Tuning a minibinder against catechol 2,3-dioxygenase

The starting design is a 90-residue minibinder that lays three strands across a helix of its target, bacterial catechol 2,3-dioxygenase. Nothing here is measured in a lab: both structures and outcomes are computed predictions.

Target sequence: MIRVKLTSVLVDDQQKAKVFYTEKLGFALKRDIPFGNGASWLTVTAADEPDGTELLLEPVHGVAEAVTFQKALFAAGIPITAFGVDDIHAEYARLTLLGVEFRGSPTKPASGPTTVALNDTCGNYIQLFQIDEAS

Starting binder: GKWYKKQKNIKALKRAIKKKLPAVDEDKLDDLLDEIKEEDEFLEDSEYTAKAKTFEFSEDGYDIKMRLFLFKNKKGEYKFTPQILSKTPQ

Folding the sequences together gives this model.
């Protein structure tokens, strides 16, 4: 059986991303293994899932087309990816208190979960979505 | 209202802290809860906003710095989000 055990987000500065994703978003640092060229194998996990799926914070600056792509999505307001949250109103309030910039406020569409997008300061919008609406 | 007067909120806070600190001693947890109950910042809630305060304590040979977020939803229900900022050997 194939499983998603690692996925990535392109970031414009790995050290800035490390700080934002751990100190603001609340991910736990999993790996930070230098390649010797200024880049690292930099991964984070959900703080309560140390053996869960790893998010690789991957440098974008090695490929000009990747930089162009990232900038185009950001300018269009299109989130590069989405993360699930247990309580989107609580997360929105917490992250706002920490100074995270959002595009608007949590909104429930006619079909689908409540969502809100944040600026990760690393070249991306990230969509948050409410999981498990029974709670 | 004072959130700590309802046992369900005390239980919710304990569970949230234990999730971040699974090895915490129950007596130390109760001492920490007494300190949190005295925090004036958490007595003044507003809906759709969070309050935060950092608590420093020792447990199991570590000095721990924990930031606690308290959020009150529009139904008056409380959510507690602890974040461990540091855990340093004594």
């Amino acid at each position: 059986m194939i499983r998603v055990k690692l996925t990535s987000v392109l970031v414009d500065d790995q050290q800035k991303a490390k700080v934002f994703y751990t100190e603001k978003l609340g991910f736990a640092l999993k790996r930070d293994i230098p390649f010797g060229n200024g880049a690292s194998w930099l991964t984070v996990t959900a703080a309560d899932e140390p053996d869960g799926t790893e998010l690789l914070l991957e440098p974008v600056h090695g490929v000009a087309e990747a930089v162009t792509f990232q900038k185009a999505l950001f300018a269009a307001g299109i989130p590069i990816t989405a993360f699930g949250v247990d309580d989107i109103h609580a997360e929105y309030a917490r992250l706002t208190l920490l100074g995270v910039e959002f595009r608007g406020s949590p909104t429930k569409p006619a079909s689908g979960p409540t969502t809100v997008a944040l600026n990760d300061t690393c070249g991306n919008y990230i969509q948050l979505f409410q999981i498990d609406e029974a709670s | 209202g004072k959130w700590y007067k309802k046992q369900k909120n005390i239980k919710a806070l304990k569970r949230a802290i234990k999730k971040k600190l699974p090895a915490v001693d129950e007596d130390k947890l109760d001492d920490l809860l007494d300190e949190i109950k005295e925090e004036d910042e958490f007595l003044e809630d507003s809906e759709y906003t969070a309050k935060a305060k950092t608590f420093e304590f020792s447990e199991d040979g570590y000095d721990i710095k924990m930031r606690l977020f308290l959020f009150k939803n529009k139904k008056g229900e409380y959510k507690f989000t602890p974040q461990i900022l540091s855990k340093t050997p004594q």

The binder's second strand sets Phe69 against target Arg94, Leu97 and Leu98, and Phe71 against target His89, Ala90 and Ala93. From the flanking strands, Ala50, Lys79 and Thr81 meet target Ala93, Ala90 and Arg94, respectively. Binder Gln83 hydrogen-bonds to the backbone of target Glu23, and binder Lys19 forms a salt bridge with target Asp48. Each round mutates the working design, the best binder so far, and is judged against it.

Problem: Round 1 makes I36V and A52M. Ile36, in the binder's second helix, has no lasting target contact, while first-strand Ala52 grazes target Leu97. Is this variant predicted to bind more strongly?

Solution: Yes, far more strongly, and it becomes the working design. Val36 stays off the interface, and Met52 brushes target Leu97 and Leu98. The binder shifts, bringing its Asp45 to target Ser105, its Glu47 to target His89, and its Tyr48 into a hydrogen bond with target Asp87. Methionine may suit the greasy leucines, but neither mutation can be credited alone.

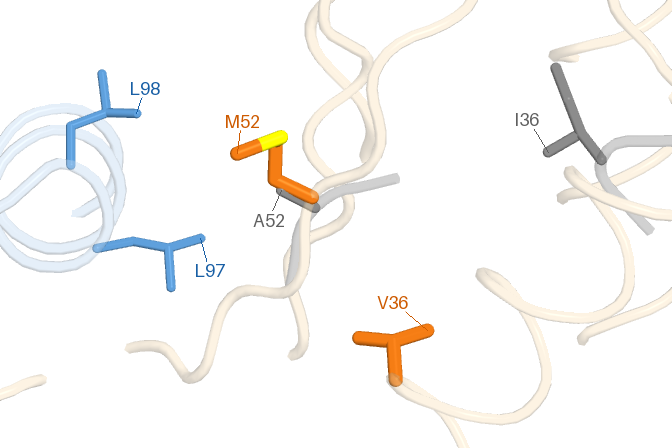
A52M and I36V with target Leu97 and Leu98, showing old side chains in gray, new ones in orange and target residues in blue. Here and below, any dashes link polar atoms that lie close in one sampled model; the description keeps to bonds found in a majority of the models.

Problem: Round 2 changes binder Phe71, now resting on target Ala90, Ala93 and Arg94. What's the binding outcome of F71I?

Solution: A predicted reduction. Ile71 keeps only Ala90, and the contacts just gained by binder Asp45, Glu47 and Tyr48 disappear. Isoleucine branches close to the backbone and may fit this spot awkwardly.

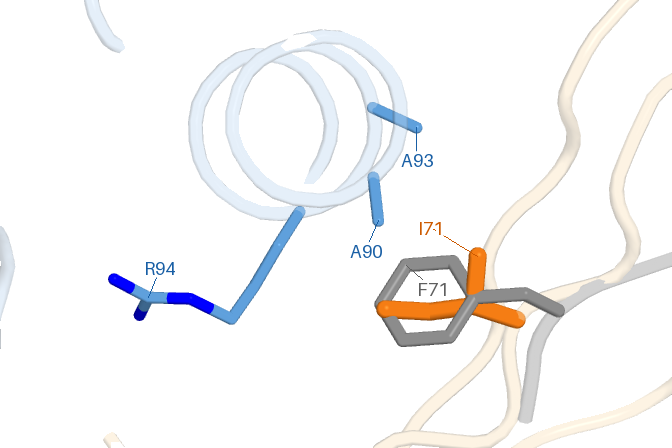
F71I with target Ala90, Ala93 and Arg94.

Problem: Round 3 pairs Y48G with A50L. Binder Tyr48 lies against target Asp87, His89 and Ala90, and binder Ala50 meets target Ala93. Would the pair hurt binding?

Solution: Yes, it's predicted to hurt badly, leaving no reliable placement for the binder. Losing the ring may leave a gap, or leucine may crowd the target helix.

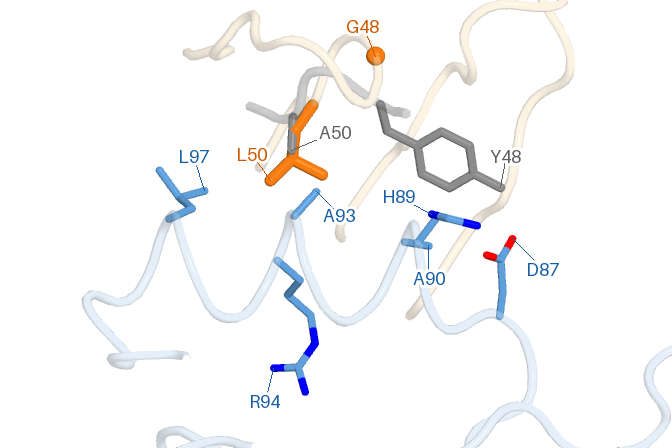
Y48G and A50L with target Asp87, His89, Ala90 and Ala93.

Problem: Round 4 makes Y48E and F69Y, changing the ring on target Asp87, His89 and Ala90 and the ring on target Arg94, Leu97 and Leu98. Is stronger binding predicted?

Solution: No, binding is expected to be far weaker, and the binder's position becomes uncertain. Glutamate could repel target Asp87, though this round cannot separate the mutations.

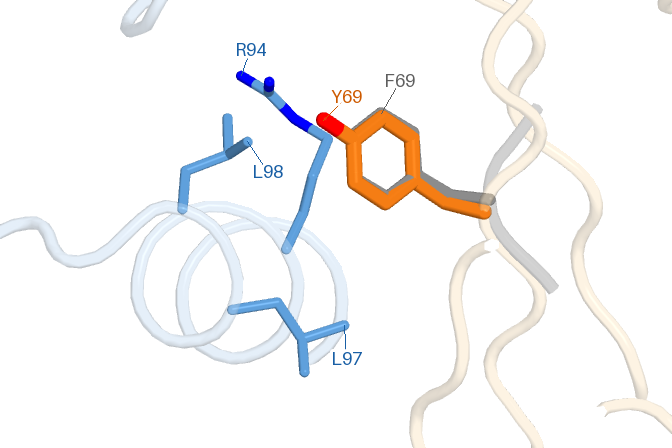
F69Y with target Arg94, Leu97 and Leu98.

Problem: Round 5 reverses the charge of binder Lys51, a first-strand residue that only skims target Leu97. What's the outcome of K51E?

Solution: A large predicted reduction. Glu51 still skims Leu97, and binder Met52 actually settles more closely onto target Leu97 and Leu98. The contacts don't explain the loss.

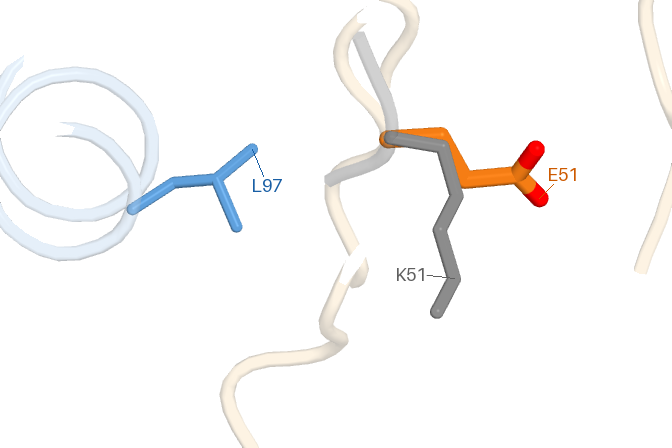
K51E with target Leu97.

Problem: Round 6 trims two binder residues with E47A and A50G. Glu47 reaches target His89 from a loop, and Ala50 sits on target Ala93. Would this hurt how the binder sticks?

Solution: Yes, it's predicted to hurt greatly, and no dependable complex emerges. Both mutations remove contacting atoms, and glycine may also loosen the strand.

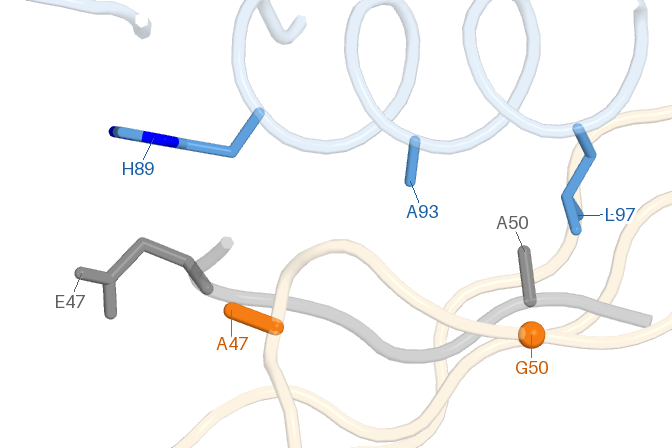
E47A and A50G with target His89, Ala93 and Leu97.

Problem: Round 7 combines M52W and F71M. Binder Met52 brushes target Leu97 and Leu98, while binder Phe71 covers target Ala90, Ala93 and Arg94. Is the variant predicted to bind more strongly?

Solution: No, it appears weaker. Trp52 presses onto both leucines, but Met71 lets go of Ala93, and binder Tyr48 leaves target Asp87. Extra packing at one end may not offset changes at the other.

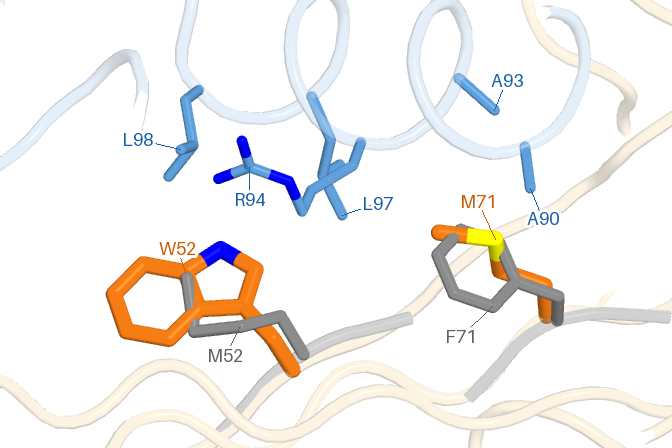
M52W and F71M with target Ala90, Ala93, Arg94, Leu97 and Leu98.

Problem: Round 8 makes E47D and F69K. Binder Glu47 touches target His89, and binder Phe69 spans target Arg94, Leu97 and Leu98. What's the binding outcome?

Solution: A steep predicted reduction, with no trustworthy bound arrangement. Lysine would bring positive charge beside an arginine and two leucines, a likely mismatch, though the shorter Asp47 may contribute.

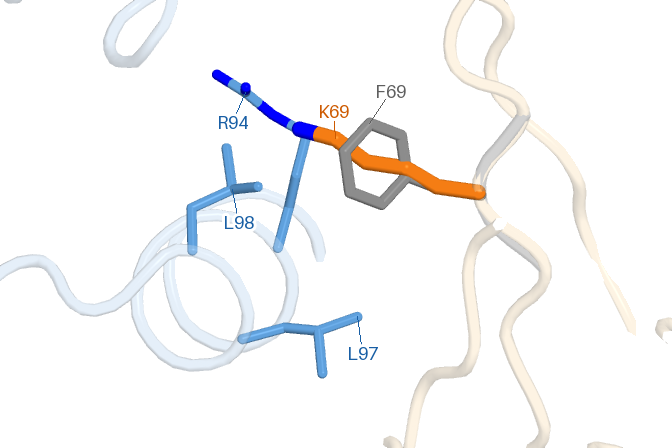
F69K, overlaid on the working design's pose, with target Arg94, Leu97 and Leu98.

Problem: Round 9 swaps the binder ring on target Arg94, Leu97 and Leu98 for a methyl group. Would F69A hurt binding?

Solution: Yes, the predicted damage is large. Ala69 makes no sustained target contact, although binder Met52 picks up Arg94 and Leu97. Alanine is probably too small to cover this patch.

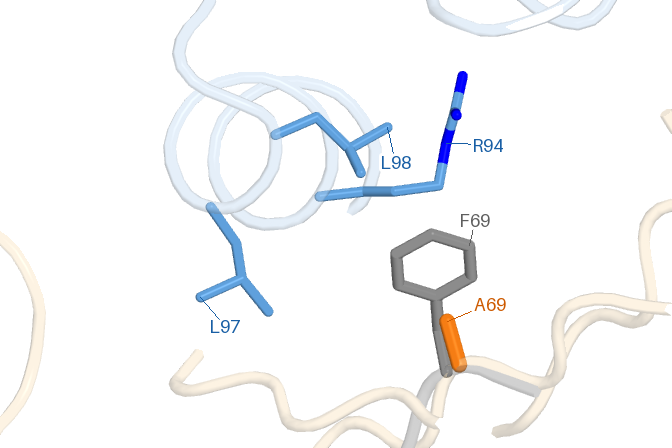
F69A with target Arg94, Leu97 and Leu98.

Problem: Round 10 puts an uncharged chain in place of binder Lys51, at the fringe of target Leu97. Is K51M predicted to bind more strongly?

Solution: No, far more weakly. Met51 still only grazes Leu97, but the binder shifts, losing its Asp45 contact with target Ser105 and its Tyr48 bond to target Asp87. Together with K51E, this suggests that lysine helps indirectly, perhaps through its charge.

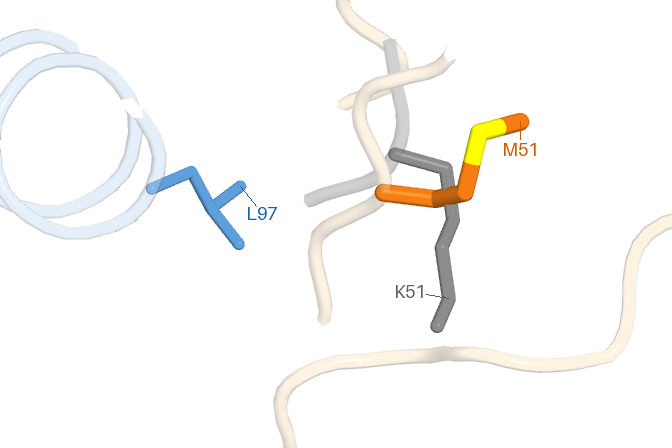
K51M with target Leu97.

Problem: Round 11 makes W3K and Q83L. Trp3, in a binder loop, lightly touches target Asp87, and third-strand Gln83 hydrogen-bonds to the backbone of target Thr22 and Glu23. What happens to binding?

Solution: It is predicted to drop. Lys3 meets target Asp86, and Leu83 meets target Gly26. Leucine's side chain cannot make glutamine's hydrogen bonds, a plausible cost, but losing tryptophan could matter too.

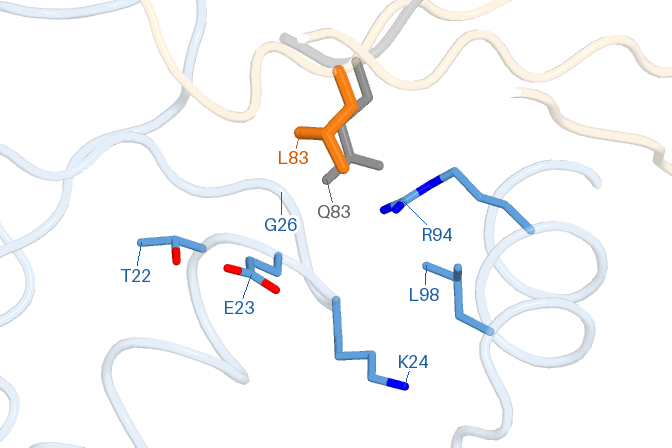
Q83L with target Thr22, Glu23 and Gly26.

Problem: Round 12 pairs K37E with M52A. Lys37, in the binder's second helix, has no persistent target contact, and binder Met52 brushes target Leu97 and Leu98. Would these mutations hurt?

Solution: Yes, predicted binding falls sharply, and the binder cannot be placed with confidence. Restoring alanine may undo the first round's gain, although the charge reversal clouds that reading.

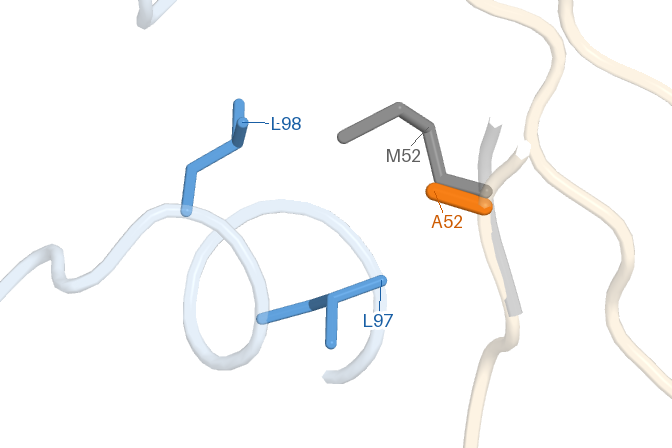
M52A with target Leu97 and Leu98.

Problem: Round 13 enlarges two binder neighbors with A50F and K51R. Ala50 rests on target Ala93, and Lys51 skims target Leu97. Is tighter binding predicted?

Solution: No, binding is expected to be much weaker, with no convincing docked position. As with A50L, a bulky residue may not fit against the helix, but neither mutation is tested alone.

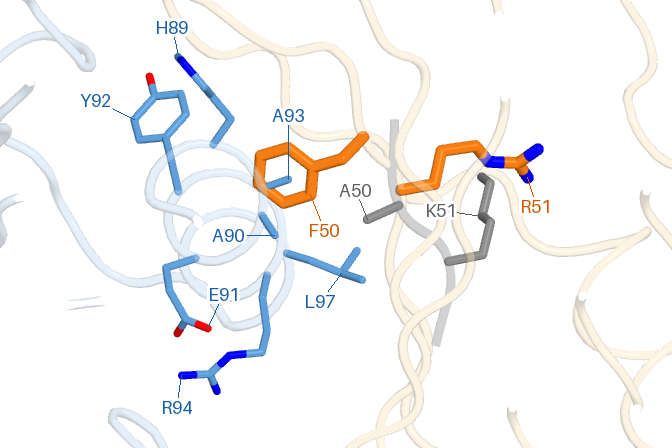
A50F and K51R, overlaid on the working design's pose, with target His89 through Arg94 and Leu97.

Problem: Round 14 changes Leu43, a binder loop residue just within reach of target Thr96. What's the binding outcome of L43I?

Solution: No meaningful predicted shift, so Leu43 stays. Ile43 sits more snugly on Thr96, but this edge of the interface seems to accept either hydrophobic shape.

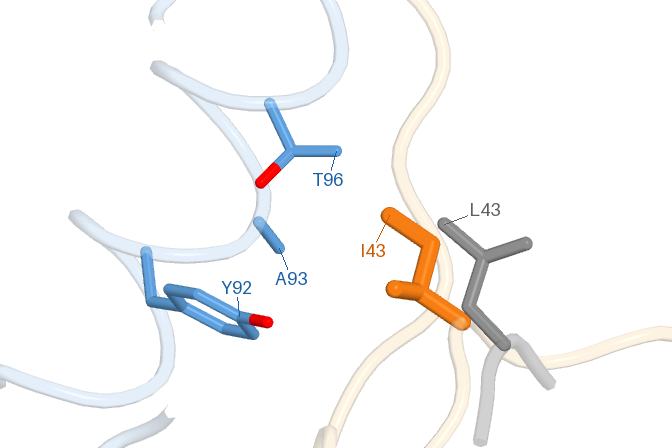
L43I with target Tyr92, Ala93 and Thr96.

Problem: Round 15 adds a hydroxyl to the binder ring covering target Arg94, Leu97 and Leu98. Would F69Y alone hurt binding?

Solution: No, the prediction shows no real effect, and Phe69 stays. Tyr69 holds Arg94 and Leu98, while binder Met52 takes up Leu97. Either ring seems adequate, which points to Y48E, alone or in combination, as the trouble in round 4.

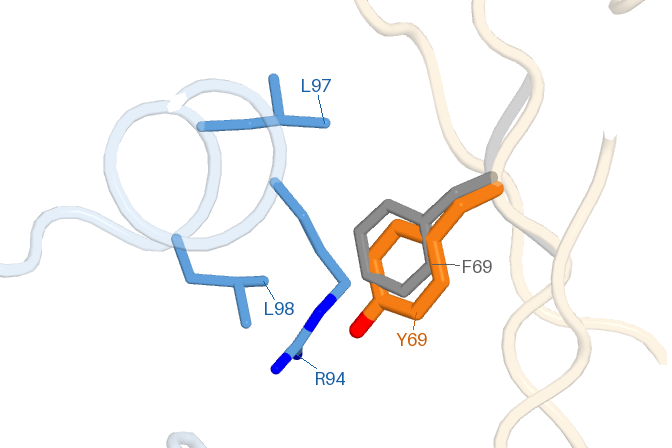
F69Y with target Arg94, Leu97 and Leu98.

Problem: Round 16 puts leucine in place of binder Phe71, which lies on target Ala90, Ala93 and Arg94. Is F71L predicted to bind more strongly?

Solution: Yes, it appears stronger, and the mutation is kept. Leu71 holds both alanines, while binder Trp3 gains contact with target Glu91 and Arg94, hydrogen-bonding to Glu91. Binder Tyr48 loses its bond to target Asp87, so that bond seems dispensable. Leucine branches farther out than isoleucine and may preserve the fit while leaving room for Trp3.

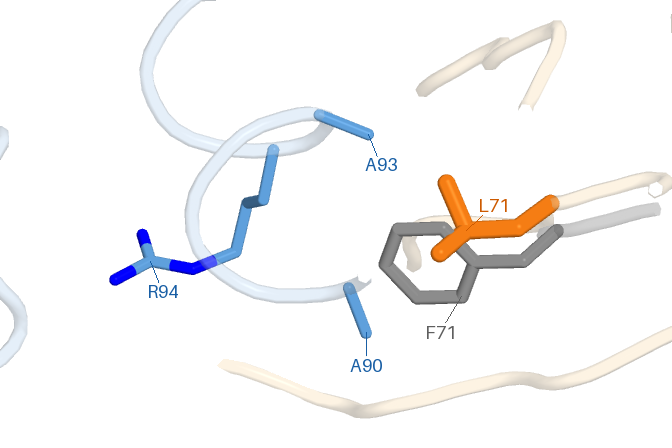
F71L with target Ala90, Ala93 and Arg94.

The best design overall carries I36V, A52M and F71L. It is predicted to bind far better than the start, with a confidently modelled interface.

Final binder: GKWYKKQKNIKALKRAIKKKLPAVDEDKLDDLLDEVKEEDEFLEDSEYTAKMKTFEFSEDGYDIKMRLFLLKNKKGEYKFTPQILSKTPQ

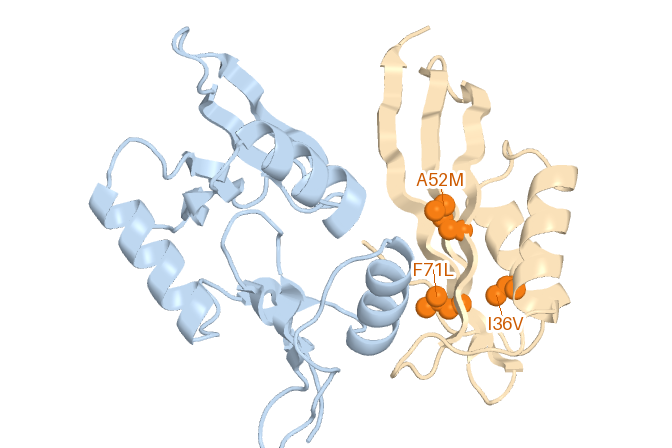
The final complex, with the target pale blue, the binder pale orange and the side chains changed by I36V, A52M and F71L as orange spheres.

The predictions favor a binder that covers the target helix from His89 to Leu98 with well-fitted, mostly hydrophobic side chains. That means an aromatic ring at binder position 69 over target Arg94 and the leucines, leucine at binder position 71 over target Ala90 and Ala93, and probably methionine at 52. Paired mutations suggest, less firmly, keeping the binder's aromatic Tyr48 and small Ala50, along with Trp3 and Gln83, which hydrogen-bond to target Glu91 and the target backbone at Thr22 and Glu23, respectively.

On the binder, the predictions disfavor alanine at 69, isoleucine at 71, and exchanging Lys51 for an acidic or neutral chain, despite its slight contact. Charge at 48 or 69, and either bulk or glycine at 50, are probably best avoided too.